# Designing a minibinder against a bacterial acyl carrier protein

An acidic surface with exposed hydrophobic side chains sets a binder two tasks: to bury the nonpolar groups, and to do so without stranding nearby carboxylates away from water or a polar partner. The target here, a bacterial acyl carrier protein, offered such a surface, mostly on helices. All structures and binding outcomes below came from computational prediction, not from experiment.

Target sequence: MVLEKIKKIVVEQLGVEEEEVSMESSFIDDLGADSLDIVELIMALEEEFDIEIPDDEAEKISTVNDVVEYVKNNS

Starting binder sequence: SEVEREIERELEEEARRIQAELRPVFDRMLEAKQKKYRELGEYNDEIEKEIFVELMGKYKEMFNPRMEEARKRVYARNGQ

Predicted complex (target, then binder):
């Protein structure tokens, strides 16, 4: 499932607990990510789903839901 | 197949090793850029986005060739 794969990647990349991750979670504000964490997260997502996320779309990503919606619409 | 799963595991290890090598370089780059704009009184959302885009581009430039070389080694090591 797309959501389950995304949650696993977020847990692994940010070192958070699965229980901390919800659709509304902000990577920076709620999950403690910095800008470099977001770069690495995006690249992990690109690899997992075999997609490319353009820079202008990448800068719009702030919550788990933003990632879920992008992956659903572009994979 | 078990060979494909081992290759995937080894590729993930290589990716994490490359990330660990690049992390301190890019931490210093990010900190220096943020400090520069804060000292000028110009740090804002637009500058933050510009830094993010620049960081992503440079990170991919360094990561991708290293990962391509690692992929070649992993496949060769596994008879591929």
């Amino acid at each position: 499932m797309v959501l389950e794969k995304i949650k696993k990647i977020v847990v692994e990349q940010l070192g958070v607990e699965e229980e901390e991750v919800s659709m509304e979670s902000s990577f920076i504000d709620d999950l403690g990510a910095d800008s470099l964490d977001i770069v690495e997260l995006i690249m992990a997502l690109e690899e997992e789903f075999d997609i490319e996320i353009p820079d202008d779309e990448a800068e719009k990503i702030s919550t788990v839901n933003d990632v879920v919606e992008y992956v659903k619409n572009n994979s | 197949s078990e060979v494909e799963r081992e290759i995937e595991r080894e590729l993930e290890e290589e990716a994490r090793r490359i990330q660990a090598e690049l992390r301190p370089v890019f931490d210093r780059m990010l900190e220096a850029k943020q400090k520069k704009y804060r000292e000028l009184g110009e740090y804002n959302d637009e500058i933050e986005k510009e830094i993010f885009v620049e960081l992503m581009g440079k990170y991919k430039e360094m990561f991708n060739p290293r990962m391509e070389e690692a992929r070649k080694r992993v496949y060769a090591r596994n008879g591929q």

The 80-residue binder met the target with its first two helices. Each trial mutated the best design so far, called the reference, and was compared with it.

## Trial 1: Asn64 to Tyr

Asn64, on binder helix 2, only grazed the target's Met43. With Tyr in its place, the modelled interaction got stronger, and this design became the reference. The ring lay against Met43 and the hydroxyl hydrogen-bonded to the target's Glu47, so Tyr probably suited a spot where nonpolar and acidic surface met.

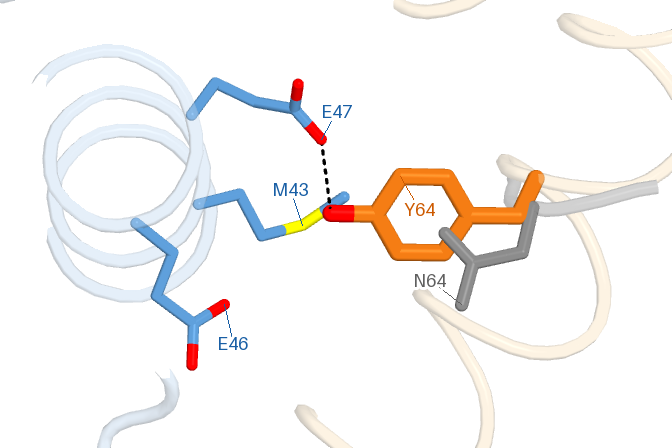
Asn64 to Tyr near Met43, Glu46 and Glu47, with the old side chain gray, the new one orange and target residues blue. Each close-up shows one of several predicted models, with close polar atoms joined by dashes; some don't hold up in repeat predictions, and the text doesn't count them.

## Trial 2: Tyr59 to Ile

Tyr59, on binder helix 2, covered the target's Leu36, Val39, Glu40 and Met43 and hydrogen-bonded to Glu40. Its mutation to Ile was predicted to be very harmful. Ile reached only Val39, suggesting that a short, branched side chain could replace neither the broad ring nor its hydroxyl.

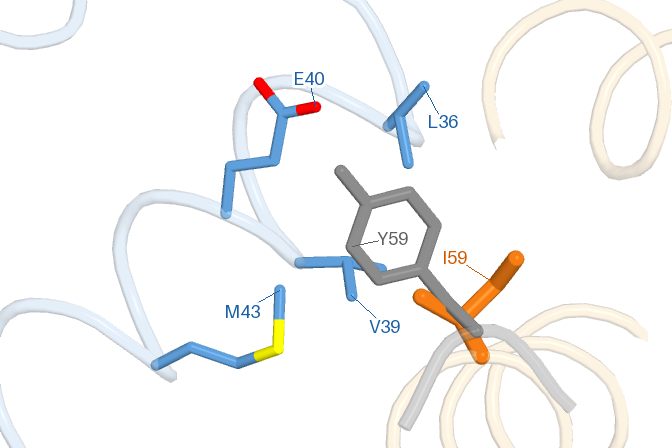
Tyr59 to Ile, with the target's Leu36, Val39, Glu40 and Met43.

## Trial 3: Val53 to Lys and Met56 to Ala

On binder helix 2, Val53 touched the target's Asp55, while Met56 lay against Val39, Ile42, Asp55 and Ala58. Changing them to Lys and Ala left predicted affinity about the same, and the reference stayed. Lys53 remained against Asp55, but Ala56 kept only Val39. A positive charge near the acid may have offset the lost packing, though the mutations were not tested separately.

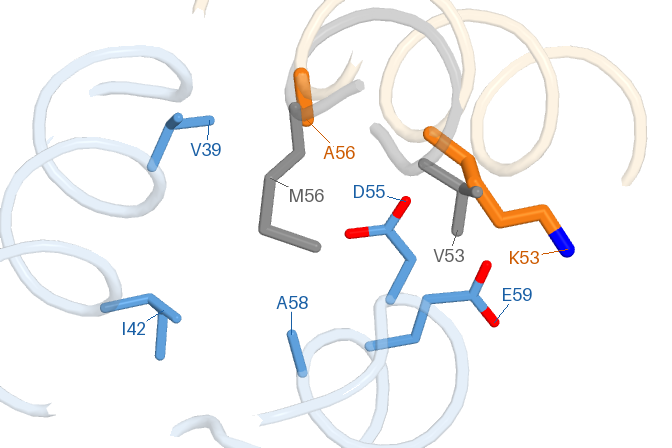
Met56 to Ala and Val53 to Lys, with the target's Val39, Ile42, Asp55, Ala58 and Glu59.

## Trial 4: Gln19 to Met and Phe26 to Tyr

On binder helix 1, Gln19 rested against the target's Glu40 and Phe26 against Leu36. The calculation strongly disfavored replacing them with Met and Tyr. Met19 touched the target's Leu36 and Glu40, Tyr26 touched Asp34 and Leu36, and the binder's Arg23 lost its salt bridge to Glu40. A nonpolar Met beside a carboxylate may have been costly, but this pair could not settle the cause.

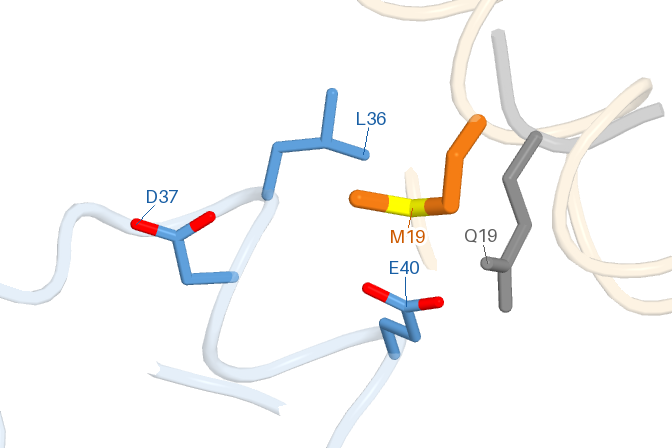
Gln19 to Met, with the target's Leu36, Asp37 and Glu40.

## Trial 5: Gln19 to Leu and Tyr64 to Asn

Gln19, beside the target's Glu40, became Leu, while Tyr64, which contacted the target's Met43 and Glu47, reverted to Asn. Predicted affinity was much lower. No reliable binding arrangement emerged, so there were no contacts to interpret. Since the starting design had docked with Asn64, suspicion fell on a hydrophobic Leu next to the acid.

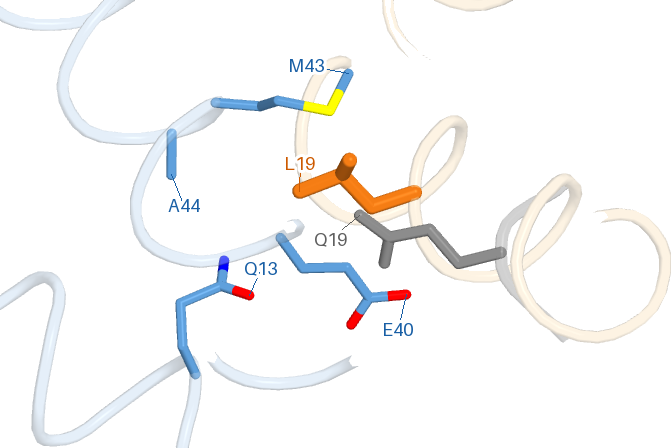
Gln19 to Leu, with the target's Gln13, Glu40, Met43 and Ala44.

## Trial 6: Leu30 to Lys and Leu55 to Gln

Leu30 on binder helix 1 just brushed the target's Ser35, and Leu55 on helix 2 sat against Ser35 and Val39. With Lys and Gln there, the modelled interaction got weaker. Both new residues hydrogen-bonded to Ser35, and Gln55 touched the target's Leu36 but not Val39. The new bonds may not have repaid the cost of pulling polar groups from water and giving up nonpolar contact.

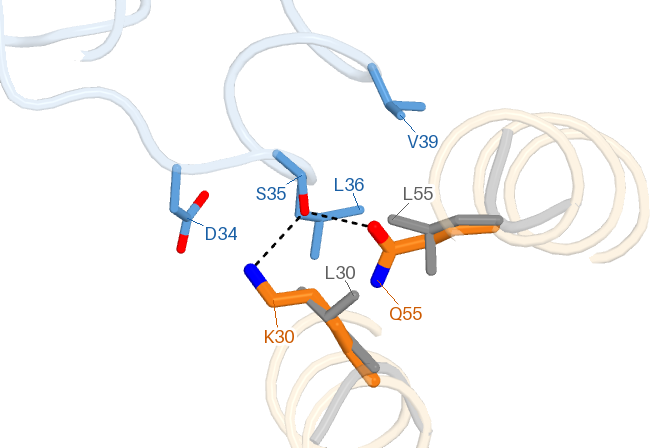
Leu55 to Gln and Leu30 to Lys, with the target's Asp34, Ser35, Leu36 and Val39.

## Trial 7: Arg23 to Lys and Tyr64 to Asn

Arg23, on binder helix 1, formed salt bridges with the target's Asp34, Asp37 and Glu40 and leaned on Leu36. It became Lys, while Tyr64, over the target's Met43 and Glu47, returned to Asn. The pair was predicted to be harmless but brought no gain, so the reference stayed.

Lys23 kept Asp34 and Leu36, Asn64 scarcely reached Met43, and the binder's Phe26 gained the target's Ser35 and Val39. Retaining the positive charge may have sufficed. The result also suggested that Asn64 alone did not explain trial 5.

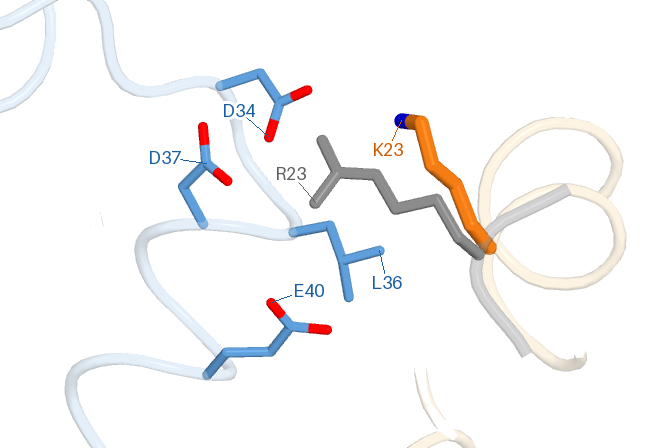
Arg23 to Lys, with the target's Asp34, Leu36, Asp37 and Glu40.

## Trial 8: Gln19 to Arg and Arg23 to Trp

Gln19, next to the target's Glu40, became Arg, and Arg23, paired with the target's Asp34, Asp37 and Glu40, became Trp. The calculation heavily disfavored the result and could not place the binder with confidence. A bulky, neutral ring plausibly suited the acidic cluster poorly, though Arg19 could also have contributed.

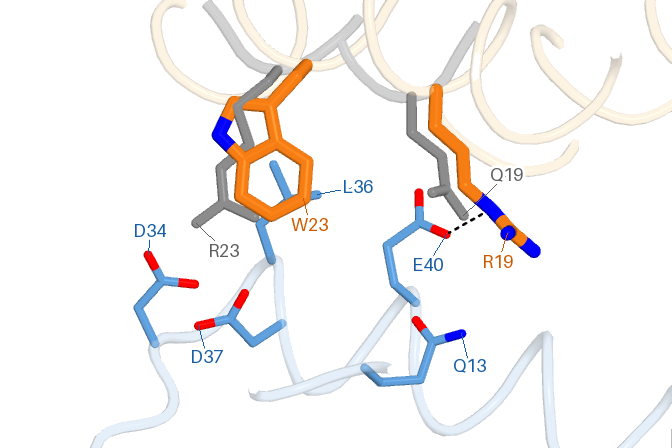
Arg23 to Trp and Gln19 to Arg, with the target's Gln13, Asp34, Leu36, Asp37 and Glu40.

## Trial 9: Leu55 to Tyr and Lys60 to Ile

On binder helix 2, Leu55 contacted the target's Ser35 and Val39, while Lys60 lay along Met43 and formed a salt bridge with Glu46. Substituting Tyr and Ile was predicted to be severely harmful, and no dependable complex emerged. Ile could not make that salt bridge and Tyr may have crowded the interface, but their effects could not be separated.

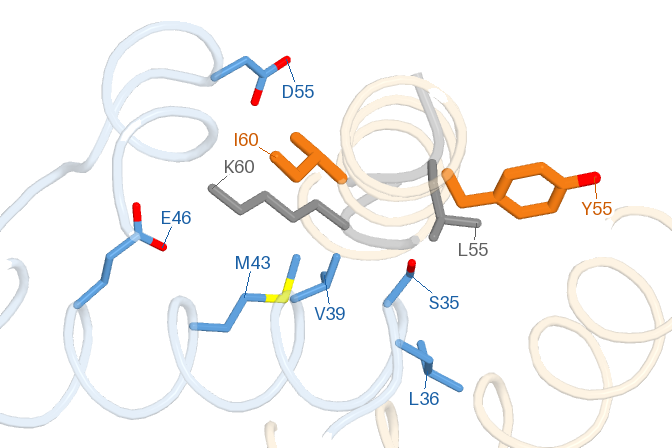
Lys60 to Ile and Leu55 to Tyr, with the target's Ser35, Leu36, Val39, Met43, Glu46 and Asp55.

## Trial 10: Phe52 to Ile and Tyr59 to Ala

Phe52, on binder helix 2, nestled among the target's Ile38, Val39, Ile42, Ala58 and Glu59, and Tyr59 spanned the target's Leu36, Val39, Glu40 and Met43. When they became Ile and Ala, the modelled interaction got far weaker. Ile52 touched only Ser35 and Ala59 only Met43. Removing both rings probably uncovered much of the target's hydrophobic patch.

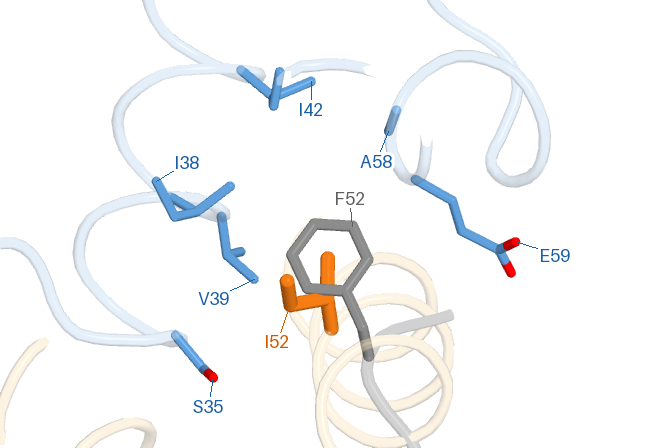
Phe52 to Ile, with the target's Ser35, Ile38, Val39, Ile42, Ala58 and Glu59.

## Trial 11: Gln19 to Glu and Lys49 to Arg

Gln19 bordered the target's Glu40, and Lys49, on binder helix 2, lay against the target's Glu59. Mutating them to Glu and Arg raised predicted affinity, and both were carried into the new reference.

Each kept its neighbor, although Glu19 now brought like charges together and the binder's Arg23 lost its bridge to Glu40. The binder's Phe26 gained the target's Ser35 and Val39, and its Val53 gained Glu59. That extra packing may have helped, but the contacts gave no clear explanation.

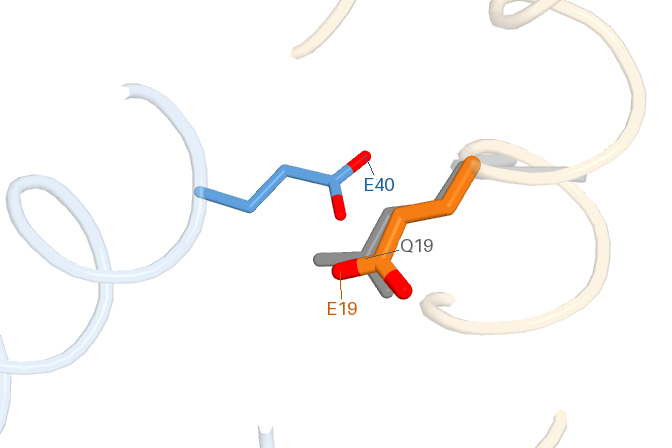
Gln19 to Glu, beside the target's Glu40.

## Trial 12: Phe52 to Leu and Tyr59 to Phe

Phe52, in the hollow around the target's Ile42 and Ala58, became Leu, and Tyr59, hydrogen-bonded to the target's Glu40, became Phe. The calculation disfavored this pair. Leu52 reached only the target's Ser35 and Ile38, while Phe59 kept Leu36, Val39 and Met43 but lost Glu40. Shallower packing, the missing hydroxyl or both could have been responsible.

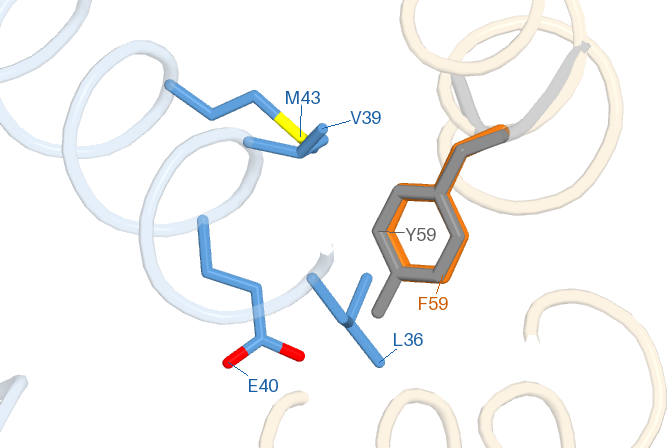
Tyr59 to Phe, with the target's Leu36, Val39, Glu40 and Met43.

## Trial 13: Glu6 to Arg and Phe26 to Tyr

On binder helix 1, Glu6 had no lasting contact with the target, whereas Phe26 covered the target's Ser35, Leu36 and Val39. Changing them to Arg and Tyr was predicted to be helpful, and this design became the reference.

Tyr26 kept the ring's contacts and added a hydrogen bond to Ser35. Arg6 stayed clear of the target, although its charge might have attracted the acidic surface from a distance, so neither mutation earned sole credit. Tyr26 had also appeared in trial 4, which now pointed toward Met19 as the problem there.

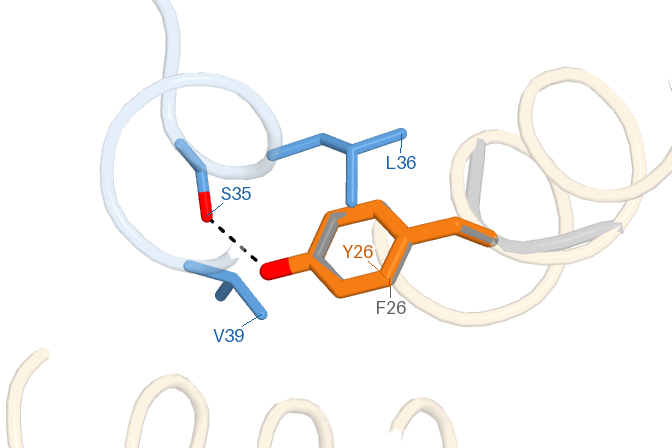
Phe26 to Tyr, with the target's Ser35, Leu36 and Val39.

## Trial 14: Met56 to Asn

The binder's Met56 lay across the target's Val39, Ile42 and Ala58. With Asn there, predicted affinity fell sharply. Asn retained only Val39, and the binder's Tyr26 lost its hydrogen bond to Ser35. Because the smaller Ala had been tolerated alongside Lys53, the likely problem was a polar amide on hydrophobic surface, more than size alone.

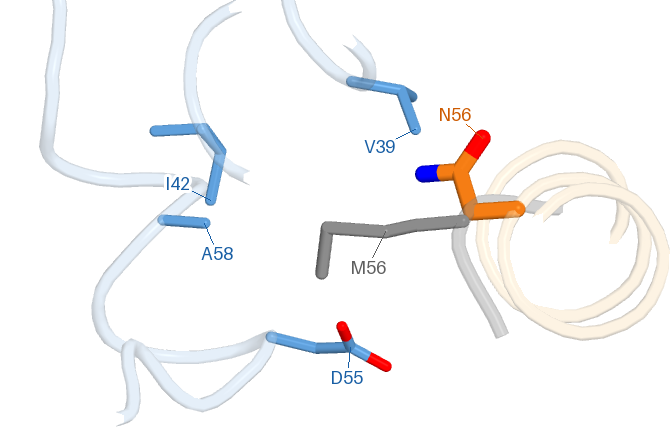
Met56 to Asn, with the target's Val39, Ile42, Asp55 and Ala58.

## Trial 15: Glu19 to Ser

The binder's Glu19 sat against the similarly charged Glu40 of the target. The calculation was essentially indifferent to Ser here, and Glu stayed in the reference. Ser removed the like-charge pairing and hydrogen-bonded to Glu40, so this particular contact apparently mattered little.

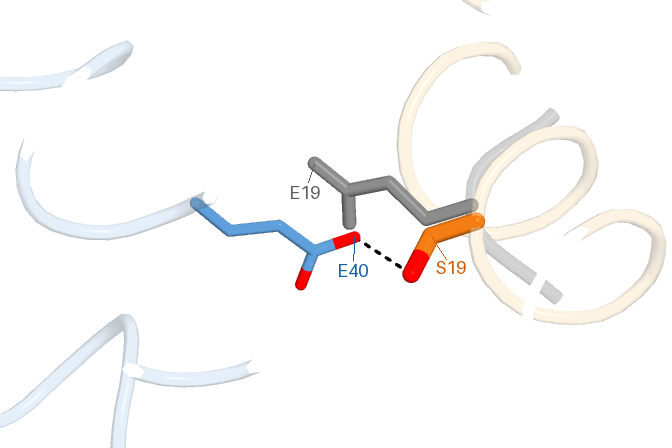
Glu19 to Ser, beside the target's Glu40.

## Trial 16: Met56 to Phe

Met56, over the target's Val39, Ile42 and Ala58, was next replaced by Phe. The modelled interaction got weaker. Phe kept those neighbors and added the target's Met43 and Asp55, but the binder's Phe52 lost Ile42, and its Lys60 switched from Glu46 to Asp55. The rigid ring seemed to disturb adjacent side chains that flexible Met had accommodated.

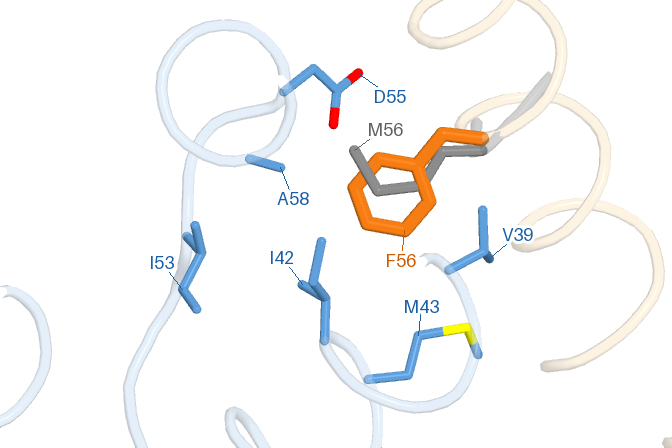
Met56 to Phe, with the target's Val39, Ile42, Met43, Ile53, Asp55 and Ala58.

## Trial 17: Phe52 to Ile

Phe52, seated among the target's Ile38, Val39, Ile42, Ala58 and Glu59, became Ile, this time alone. The mutation was predicted to be harmful. Ile made only glancing contact with the target's Ser35, and the binder's Met56 lost Ile42. Like Leu earlier, Ile apparently lacked the reach to fill this hollow.

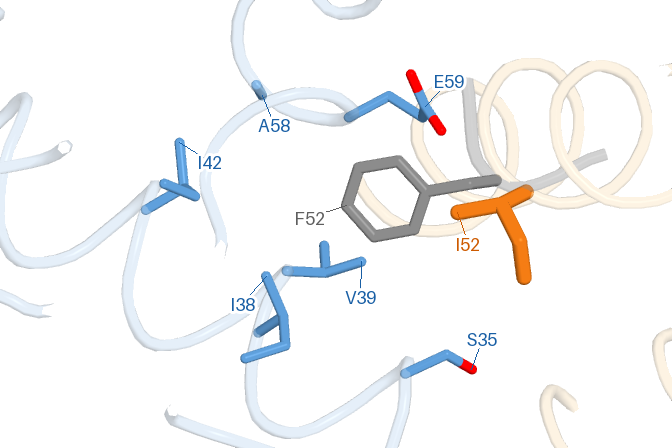
Phe52 to Ile, with the target's Ser35, Ile38, Val39, Ile42, Ala58 and Glu59.

## Trial 18: Glu19 to Gln

Glu19, adjacent to the target's Glu40, reverted to Gln. Predicted affinity was about unchanged, and the reference was kept. Gln still touched Glu40, without the like charge. This hinted that Arg49 had mattered more in trial 11, although the surrounding sequence had since changed.

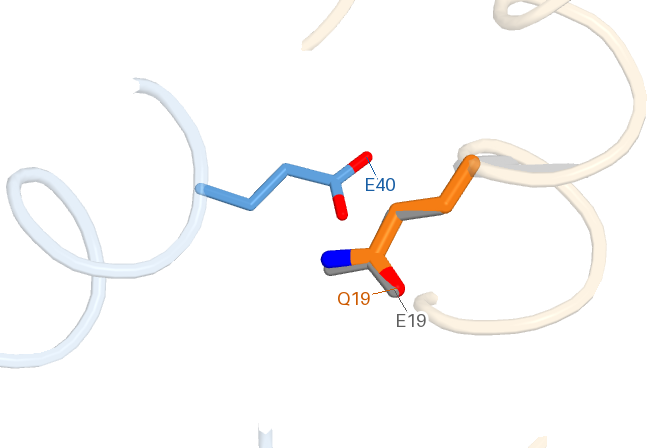
Glu19 to Gln, beside the target's Glu40.

## The final design

The best design was the one from trial 13, carrying Glu6 to Arg, Gln19 to Glu, Phe26 to Tyr, Lys49 to Arg and Asn64 to Tyr. The calculation favored it far above the starting design and modelled its interface with confidence.

Final binder sequence: SEVERRIERELEEEARRIEAELRPVYDRMLEAKQKKYRELGEYNDEIEREIFVELMGKYKEMFYPRMEEARKRVYARNGQ

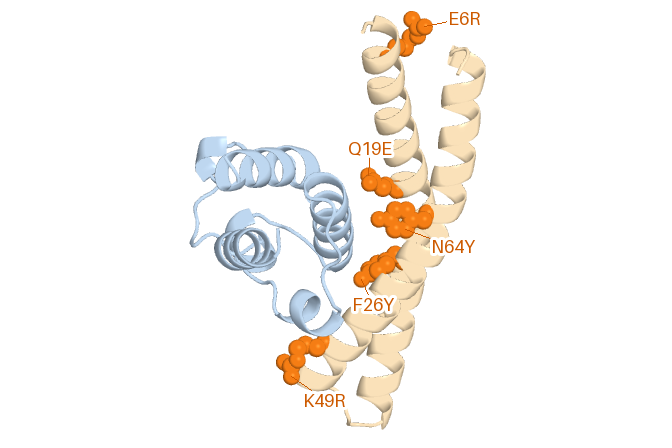
The final complex, with the target pale blue, the binder pale orange and side chains that differ from the start as orange spheres.

## What this target wants from a binder

The predictions favored aromatic cover for the target's hydrophobic patch. The binder's Phe52 filled the hollow by Ile38, Val39, Ile42 and Ala58, and its Tyr59 spanned Leu36, Val39 and Met43 while hydrogen-bonding to Glu40. Between them, binder position 56 preferred flexible, nonpolar Met to Asn or Phe, although Ala was tolerated with Lys53.

At the edges, the favored design placed Tyr26 on the target's Ser35, Leu36 and Val39, and Tyr64 beside Phe63 on the target's Met43. Tyr64's early hydrogen bond to Glu47 did not persist, and the residue was dispensable alongside Lys23. Positive side chains met the acidic rim: binder Arg23 at Asp34 and Asp37, Lys60 at Glu46, and Arg49 near Glu59. Binder position 19 accepted polar Gln, Glu or Ser.

The predictions argued against replacing the rings at binder positions 52 and 59 with smaller aliphatic residues, and against a polar amide at 56. Less certainly, because the mutations came in pairs, they disfavored hydrophobic residues at 19, loss of positive charge at 23 or 60, and replacing Leu55 with Gln or Tyr.